Side-chain swaps in a minibinder against the ferric uptake regulation protein

The site studied on the bacterial ferric uptake regulation protein posed a mixed chemical problem: aromatic rings, charged side chains and exposed backbone lay close together, and a 63-residue helical binder had to accommodate them all. All structures and binding changes described here were predicted by a computational model, and none was measured.

Target sequence: MKAKKEEEIFADYASRKNLKHSGRRDAILKIFLKSEKHLTVDELFQLARKASPGIGYATIYRTLKHFCASGLCREFKCEDGFTRYEHLYGHEHHDHLICTQCGKFVEVVHPSIEKLQAQIAEREGFILTKHKLELYGVCKNCRKK

Starting binder sequence: SYIEMAEKIESKDELKKFLFYFARNKGLSGKEQEETVDKYFGSGDDADLETIKIVIAMFIRRQ

Folding the sequences together gives this model.
């Protein structure tokens, strides 16, 4: 259901941009929607090469740029020089610890943080509908380097 | 610089030869050279020359 919605979002984007129909791009989209919540170009390339051995790296790069322009993902650059692409649809917005060196994502949920956020909103007369918390740092493996 | 050399190339065939040259000069084995070229130029890849130049520049910067 959520994957079908994302396919419609991208189809509308592709129509607005007059992109030629591409069976490869459709296949890449399905792979992207099934993939991890965030990934690099290299990671998507490896997944796509398993399904379509002839596909090139440039095609993956360009397709991810289209996914971001359509609103399906956002990109962020880590200190290791690699850009990561995070899904924006089909996932709950969760609190994350993000390694700035390797891009490792750790999903976290902490009840005390949730409570404090609700208290802040109540004091200001807001009704919270969602929140997003990203904590950037260095993961255990990168600290040993 | 290798990036300046790549920017001046006007065809996919010449850019492919350049990537072999770069990979060899960085000490990649013959197999690694072939894998690198296949990654960026595979079969049936219809990406434009400028997009290929972008991703090759990314590769060069990481070496």
């Amino acid at each position: 259901m959520k994957a079908k919605k994302e396919e419609e979002i991208f189809a509308d984007y592709a129509s607005r941009k007059n992109l030629k129909h591409s069976g490869r791009r459709d296949a890449i989209l399905k792979i992207f929607l099934k993939s991890e919540k965030h990934l690099t170009v290299d990671e998507l390339f490896q997944l796509a090469r398993k399904a379509s051995p002839g596909i090139g790296y440039a095609t993956i790069y360009r397709t991810l740029k289209h996914f971001c322009a359509s609103g399906l993902c956002r990109e962020f650059k880590c200190e290791d020089g690699f850009t990561r692409y995070e899904h924006l649809y089909g996932h709950e917005h969760h609190d994350h610890l993000i390694c700035t060196q390797c891009g490792k994502f750790v999903e976290v949920v902490h009840p005390s943080i949730e409570k404090l956020q609700a208290q802040i909103a109540e004091r200001e007369g807001f009704i919270l509908t969602k929140h997003k918390l990203e904590l950037y740092g260095v993961c255990k493996n990168c600290r040993k380097k | 610089s290798y990036i300046e050399m790549a920017e001046k190339i006007e065809s996919k065939d010449e850019l492919k030869k350049f990537l072999f040259y770069f990979a060899r000069n960085k000490g990649l084995s013959g197999k690694e050279q072939e894998e690198t070229v296949d990654k960026y130029f595979g079969s049936g890849d219809d990406a434009d020359l400028e997009t290929i130049k972008i991703v090759i520049a990314m590769f060069i910067r990481r070496q």

In the starting model, the binder's third helix lay against target F45 and Y57, with salt bridges to D42 and R49. The following loop hydrogen bonded to target R24, G54, G56 and T59 and paired with target R62, while the fourth helix covered target Y57, A58 and Y61 and reached F82. Every swap was made in the binder, and each mutant was compared with the current lead, initially this design.

The first mutant changed K to Y at position 39 and Y to F at position 40. K39 had formed a salt bridge with target D42 and rested on F45 and Y57, while Y40 also touched Y57. The pair was predicted to be advantageous and became the current lead. Y39 gave up the salt bridge but kept the packing and a backbone hydrogen bond with target Y57. F40 exchanged its packing for a backbone hydrogen bond with target A58, and binder I52 also reached A58. A ring at 39 may suit the aromatic patch, although the swaps were not separated.

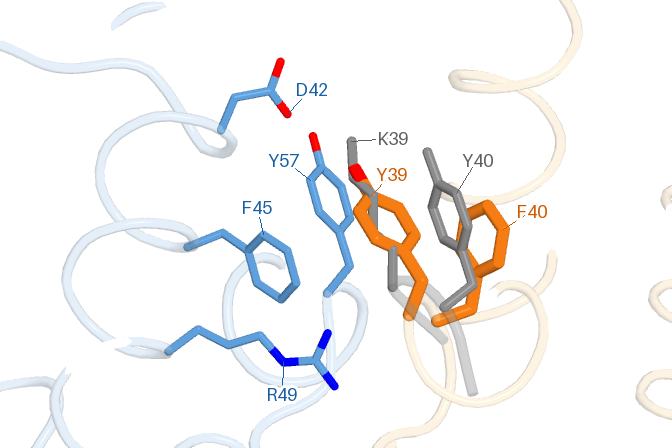
K to Y at 39 and Y to F at 40 with target D42, F45, R49 and Y57; in close-ups, old side chains are gray, new ones orange and target residues blue. Throughout, dashed lines are the polar contacts of just the one model drawn; the description keeps to bonds found in a majority of the models.

L to F at position 28 was combined with M to E at position 58. L28 had no stable target contact, whereas M58 lay against target Y61. The predicted effect was severely damaging, and no reliable bound arrangement emerged. A carboxylate was probably a poor replacement for a nonpolar chain against that ring, though F28 could also have disturbed the binder.

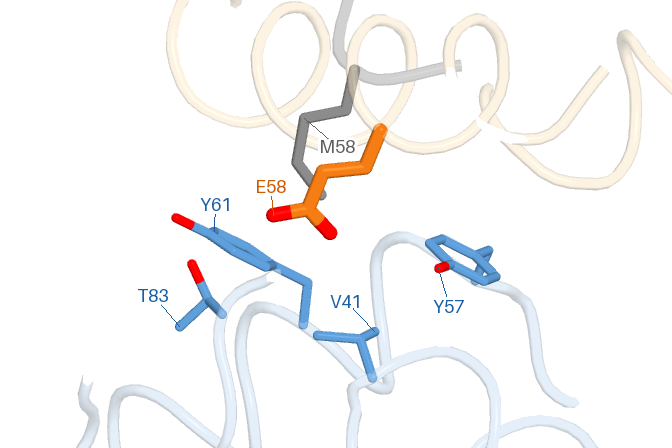
M to E at 58, with target V41, Y57, Y61 and T83.

Another mutant carried E to K at position 35 and D to K at position 38. E35 made no lasting contact, but D38 held target R49 through a salt bridge and a backbone hydrogen bond. These charge reversals were predicted to be damaging. K35 stayed clear of the target, and K38 lost R49 and only grazed G56. Positive charge near the target arginine was a plausible cause.

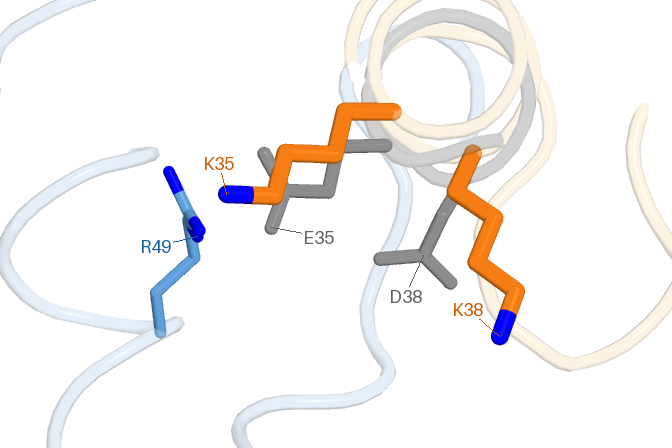
D to K at 38 and E to K at 35, with target R49.

Y to R at position 39 came with I to L at position 54. Y39 had rested on target F45 and Y57, and I54 on target Y61. The model rated the combination highly damaging and could not place the binder with confidence. Arginine may have fitted the aromatic patch poorly, or leucine's different branching may have upset the fit against Y61.

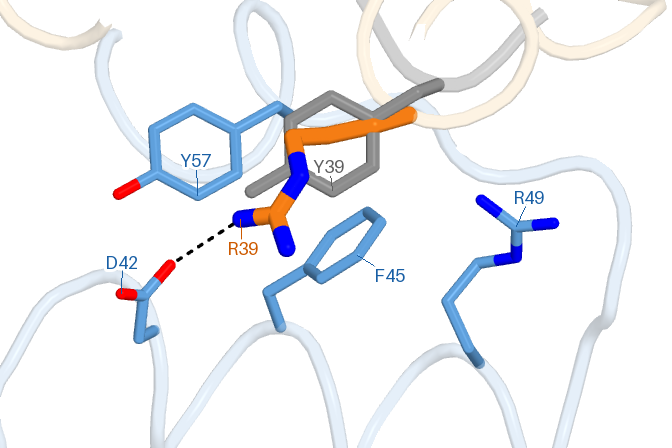
Y to R at 39, with target D42, F45, R49 and Y57.

Y to K at position 39 was paired with I to L at position 52, altering the residues that touched target F45 and Y57 and target A58, respectively. This mutant was predicted to be strongly damaging. K39 kept the tyrosine's partners without recovering its original salt bridge, L52 only brushed target A58, and binder F40 lost its backbone bond to A58. Lysine apparently reached the same rings with a less suitable surface, though the pairing left the cause uncertain.

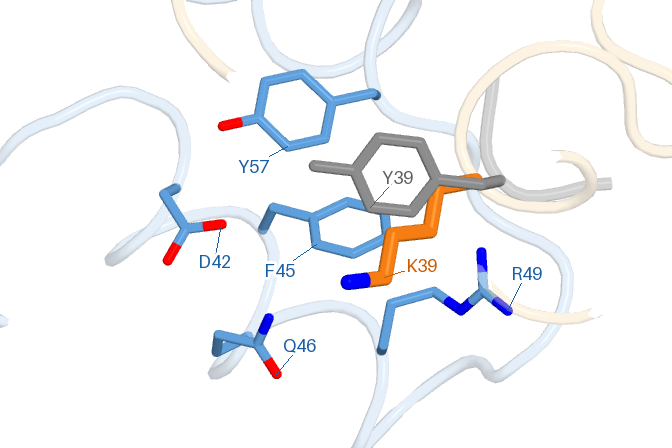
Y to K at 39, with target D42, F45, Q46, R49 and Y57.

Y to R at position 39 was next joined by R to K at position 62. Y39 sat on the aromatic patch, while in the current lead binder R62 formed a salt bridge with target D42 and lay on F82. A large, damaging effect was predicted, with no dependable docking. Lysine preserved the charge at 62 but lacked the flat guanidinium group that can lie against a ring, which may have compounded the loss of Y39.

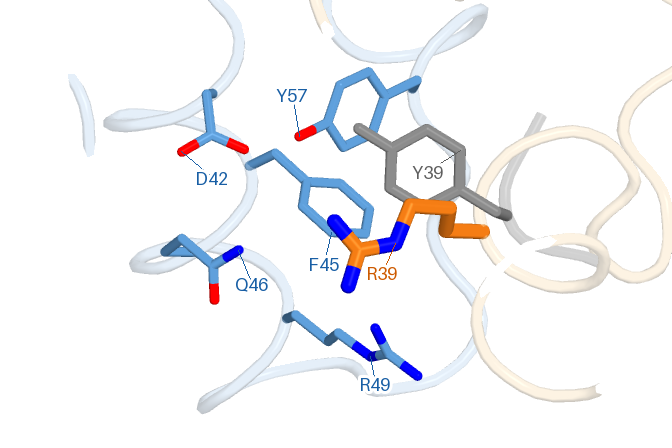
Y to R at 39, with target D42, F45, Q46, R49 and Y57.

A to D at position 47 and R to H at position 62 replaced a loop contact with target A58 and the arginine spanning target D42 and F82. The swaps were predicted to be very damaging, leaving the complex poorly defined. Histidine, shorter and mostly neutral, probably could not maintain the salt bridge, and aspartate put charge at a small nonpolar contact.

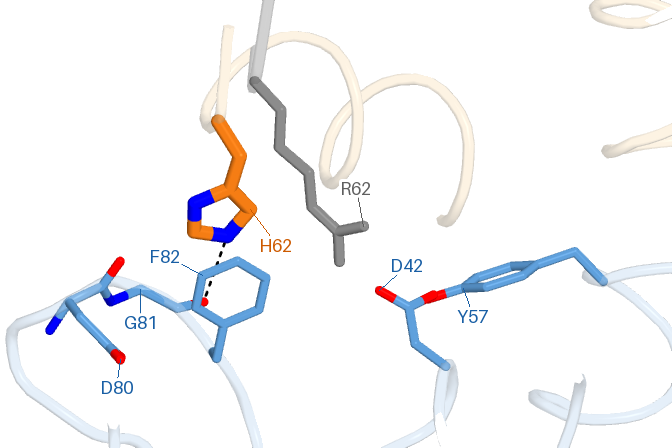
R to H at 62, with target D42, Y57, D80, G81 and F82.

Y to K at position 39 was then made alongside G to D at position 44. Y39 covered target F45 and Y57, while G44 only skimmed target R24. The computed result was severely damaging, and the binder had no well-defined placement. The missing ring may have been responsible, as may the loss of glycine's flexibility in the loop.

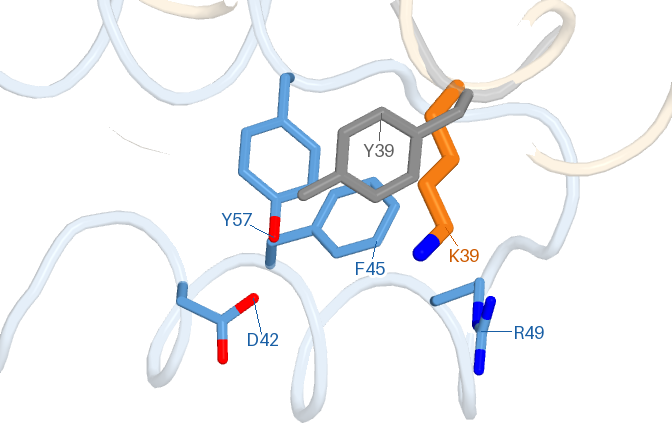
Y to K at 39, with target D42, F45, R49 and Y57.

G to F at position 42 accompanied M to L at position 58. Binder G42 lay lightly against target R49, G54, I55 and G56, and M58 touched target Y61. This combination was predicted to be highly damaging, with no credible bound structure. There was probably little room for a ring so near the target loop, and leucine may have lacked methionine's reach.

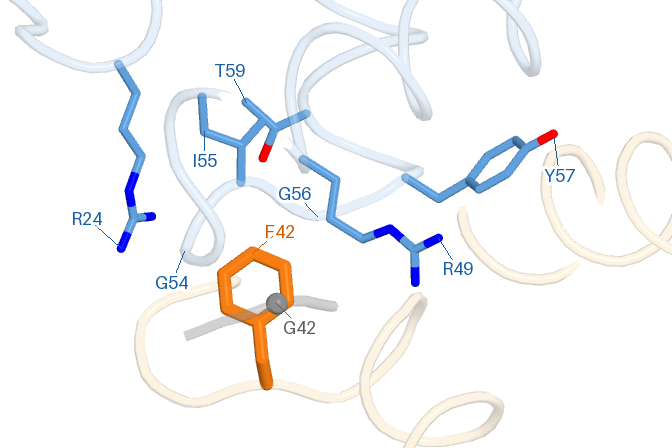
G to F at 42, with target R24, R49, G54, I55, G56, Y57 and T59.

The following mutant had S to D at position 43 and A to P at position 47. S43 had hydrogen bonded to target R24 and the backbone of G54, while A47 touched target A58. The prediction was advantageous, and both swaps entered the current lead. D43 made backbone bonds with the same partners, and P47 stayed on A58. Binder D45 gained a salt bridge with target R24 and a bond to the G56 backbone, although binder D38 lost its salt bridge with R49. Proline may have steadied the loop while added negative charge suited R24, but neither effect was isolated.

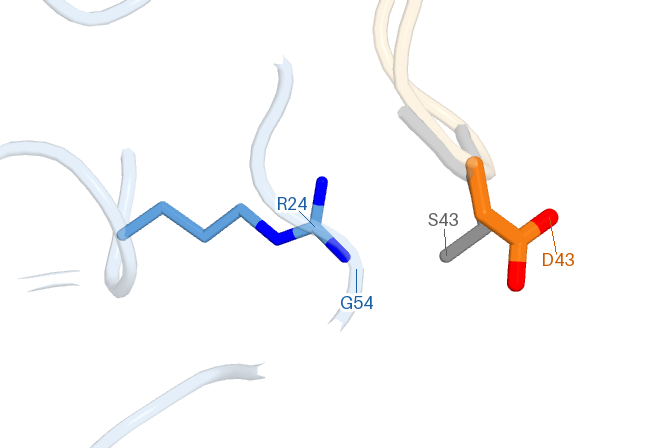
S to D at 43, with target R24 and G54.

E to L at position 7 and F to Y at position 22 altered the binder's first and second helices, where neither residue touched the target consistently. The pair was predicted to be strongly damaging and gave no trustworthy complex. Interface contacts did not explain this; an effect on the binder's fold was possible.

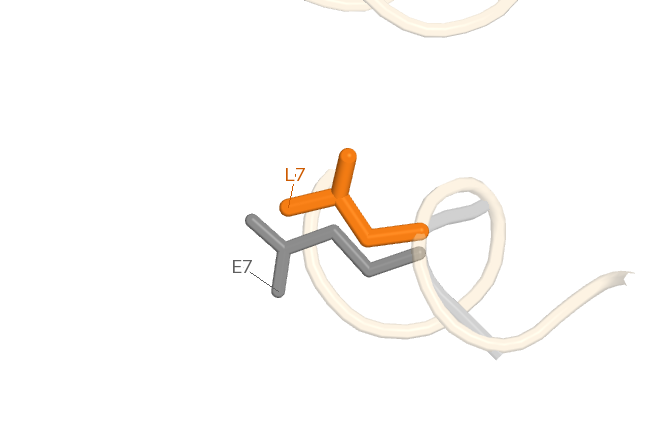
E to L at 7, with the mutant overlaid on the earlier design's pose and no target residue near enough to draw.

F to K at position 20 was combined with I to L at position 52. F20 had no stable target contact, and I52 touched target A58. This mutant was predicted to be advantageous and became the current lead. K20 remained off the interface, L52 rested on A58, and binder T51 gained contact with target Y61. The fourth helix may have settled more closely, though the contacts did not show which swap helped. Leucine at 52 was evidently tolerated here, pointing toward K39 as the liability in their earlier pairing.

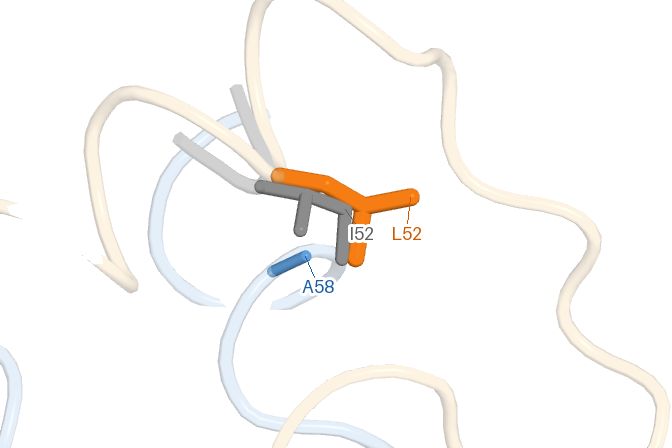
I to L at 52, with target A58.

L to M at position 52 and R to E at position 62 changed the residues contacting target A58 and target D42 and F82, respectively. The predicted outcome was very damaging, with the binder's position left uncertain. Glutamate would be expected to repel target D42, although a contribution from M52 could not be excluded.

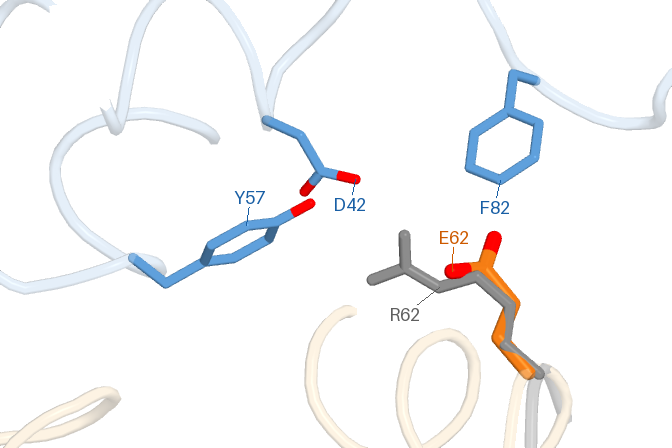
R to E at 62, overlaid on the earlier design's pose, with target D42, Y57 and F82.

Y to R at position 39 was paired with L to F at position 52, replacing the tyrosine on target F45 and Y57 and the leucine on target A58. The model found this severely damaging and produced no reliable complex. That matched the other R39 mutants, and the bulky F52 may also have crowded A58.

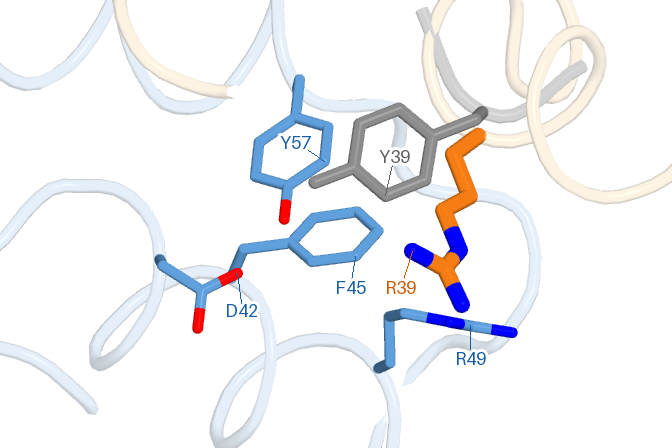
Y to R at 39, with target D42, F45, R49 and Y57.

Y to K at position 39 came with V to I at position 55. Y39 touched target F45 and Y57, while V55 nestled among target Y57, A58 and Y61. The swaps were predicted to be highly damaging. The binder shifted: I55 kept its partners, but K39 no longer packed against Y57, and binder F40 and D43 lost their backbone bonds to the target. Losing the ring, enlarging residue 55, or both may have displaced it.

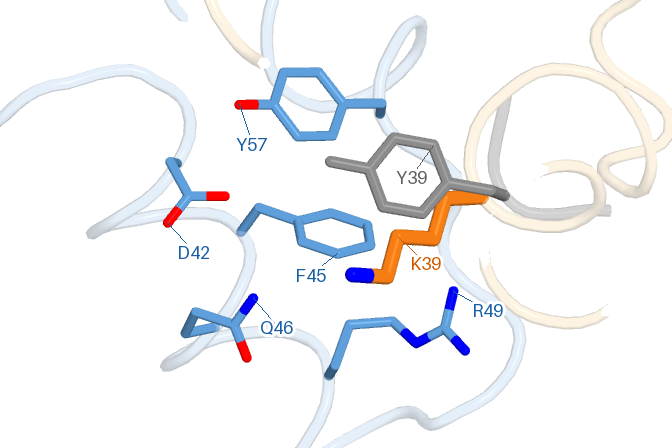
Y to K at 39, with target D42, F45, Q46, R49 and Y57.

D to L at position 45 was made with M to A at position 58. D45 had formed a salt bridge with target R24 and hydrogen bonds to T59 and the G56 backbone, while M58 lay on target Y61. Strongly damaging effects were predicted, and no convincing bound arrangement remained. Leucine could not supply those polar interactions, and alanine was probably too short to cover Y61.

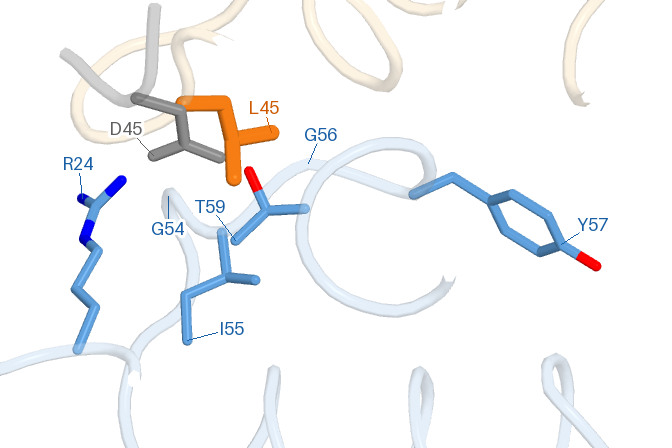
D to L at 45, overlaid on the earlier design's pose, with target R24, G54, I55, G56, Y57 and T59.

The best design overall carried K20, Y39, F40, D43, P47 and L52. Its interface was modelled with confidence, and it was predicted to bind far better than the starting design.

Final binder sequence: SYIEMAEKIESKDELKKFLKYFARNKGLSGKEQEETVDYFFGDGDDPDLETLKIVIAMFIRRQ

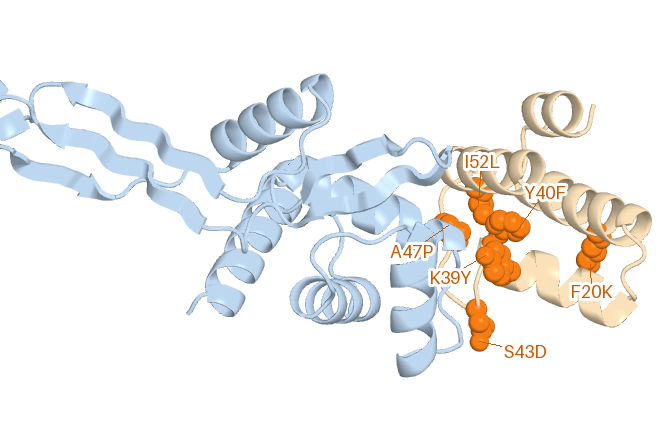
The whole final complex, with the target pale blue, the binder pale orange and side chains that differ from the start as orange spheres.

The predictions favored an aromatic side chain at binder position 39 against target F45 and Y57, with F40 beside it bonding through its backbone to A58. They favored an acidic loop, with D43 and especially D45 addressing target R24 and the backbone around G54 and G56, and a compact nonpolar residue such as P47 on A58. Along the fourth helix, binder T51, L52, I54, V55 and M58 supplied largely nonpolar cover for target Y57, A58 and Y61, and an arginine at binder position 62 served both target D42 and F82.

Because swaps came in pairs, individual preferences remained inferences. The predictions argued against lysine or arginine at binder position 39, positive charge near target R49, replacing the loop glycines or D45, and shortening or charging residue 58. They also disfavored every replacement tried for binder R62, and suggested caution even at positions away from the interface.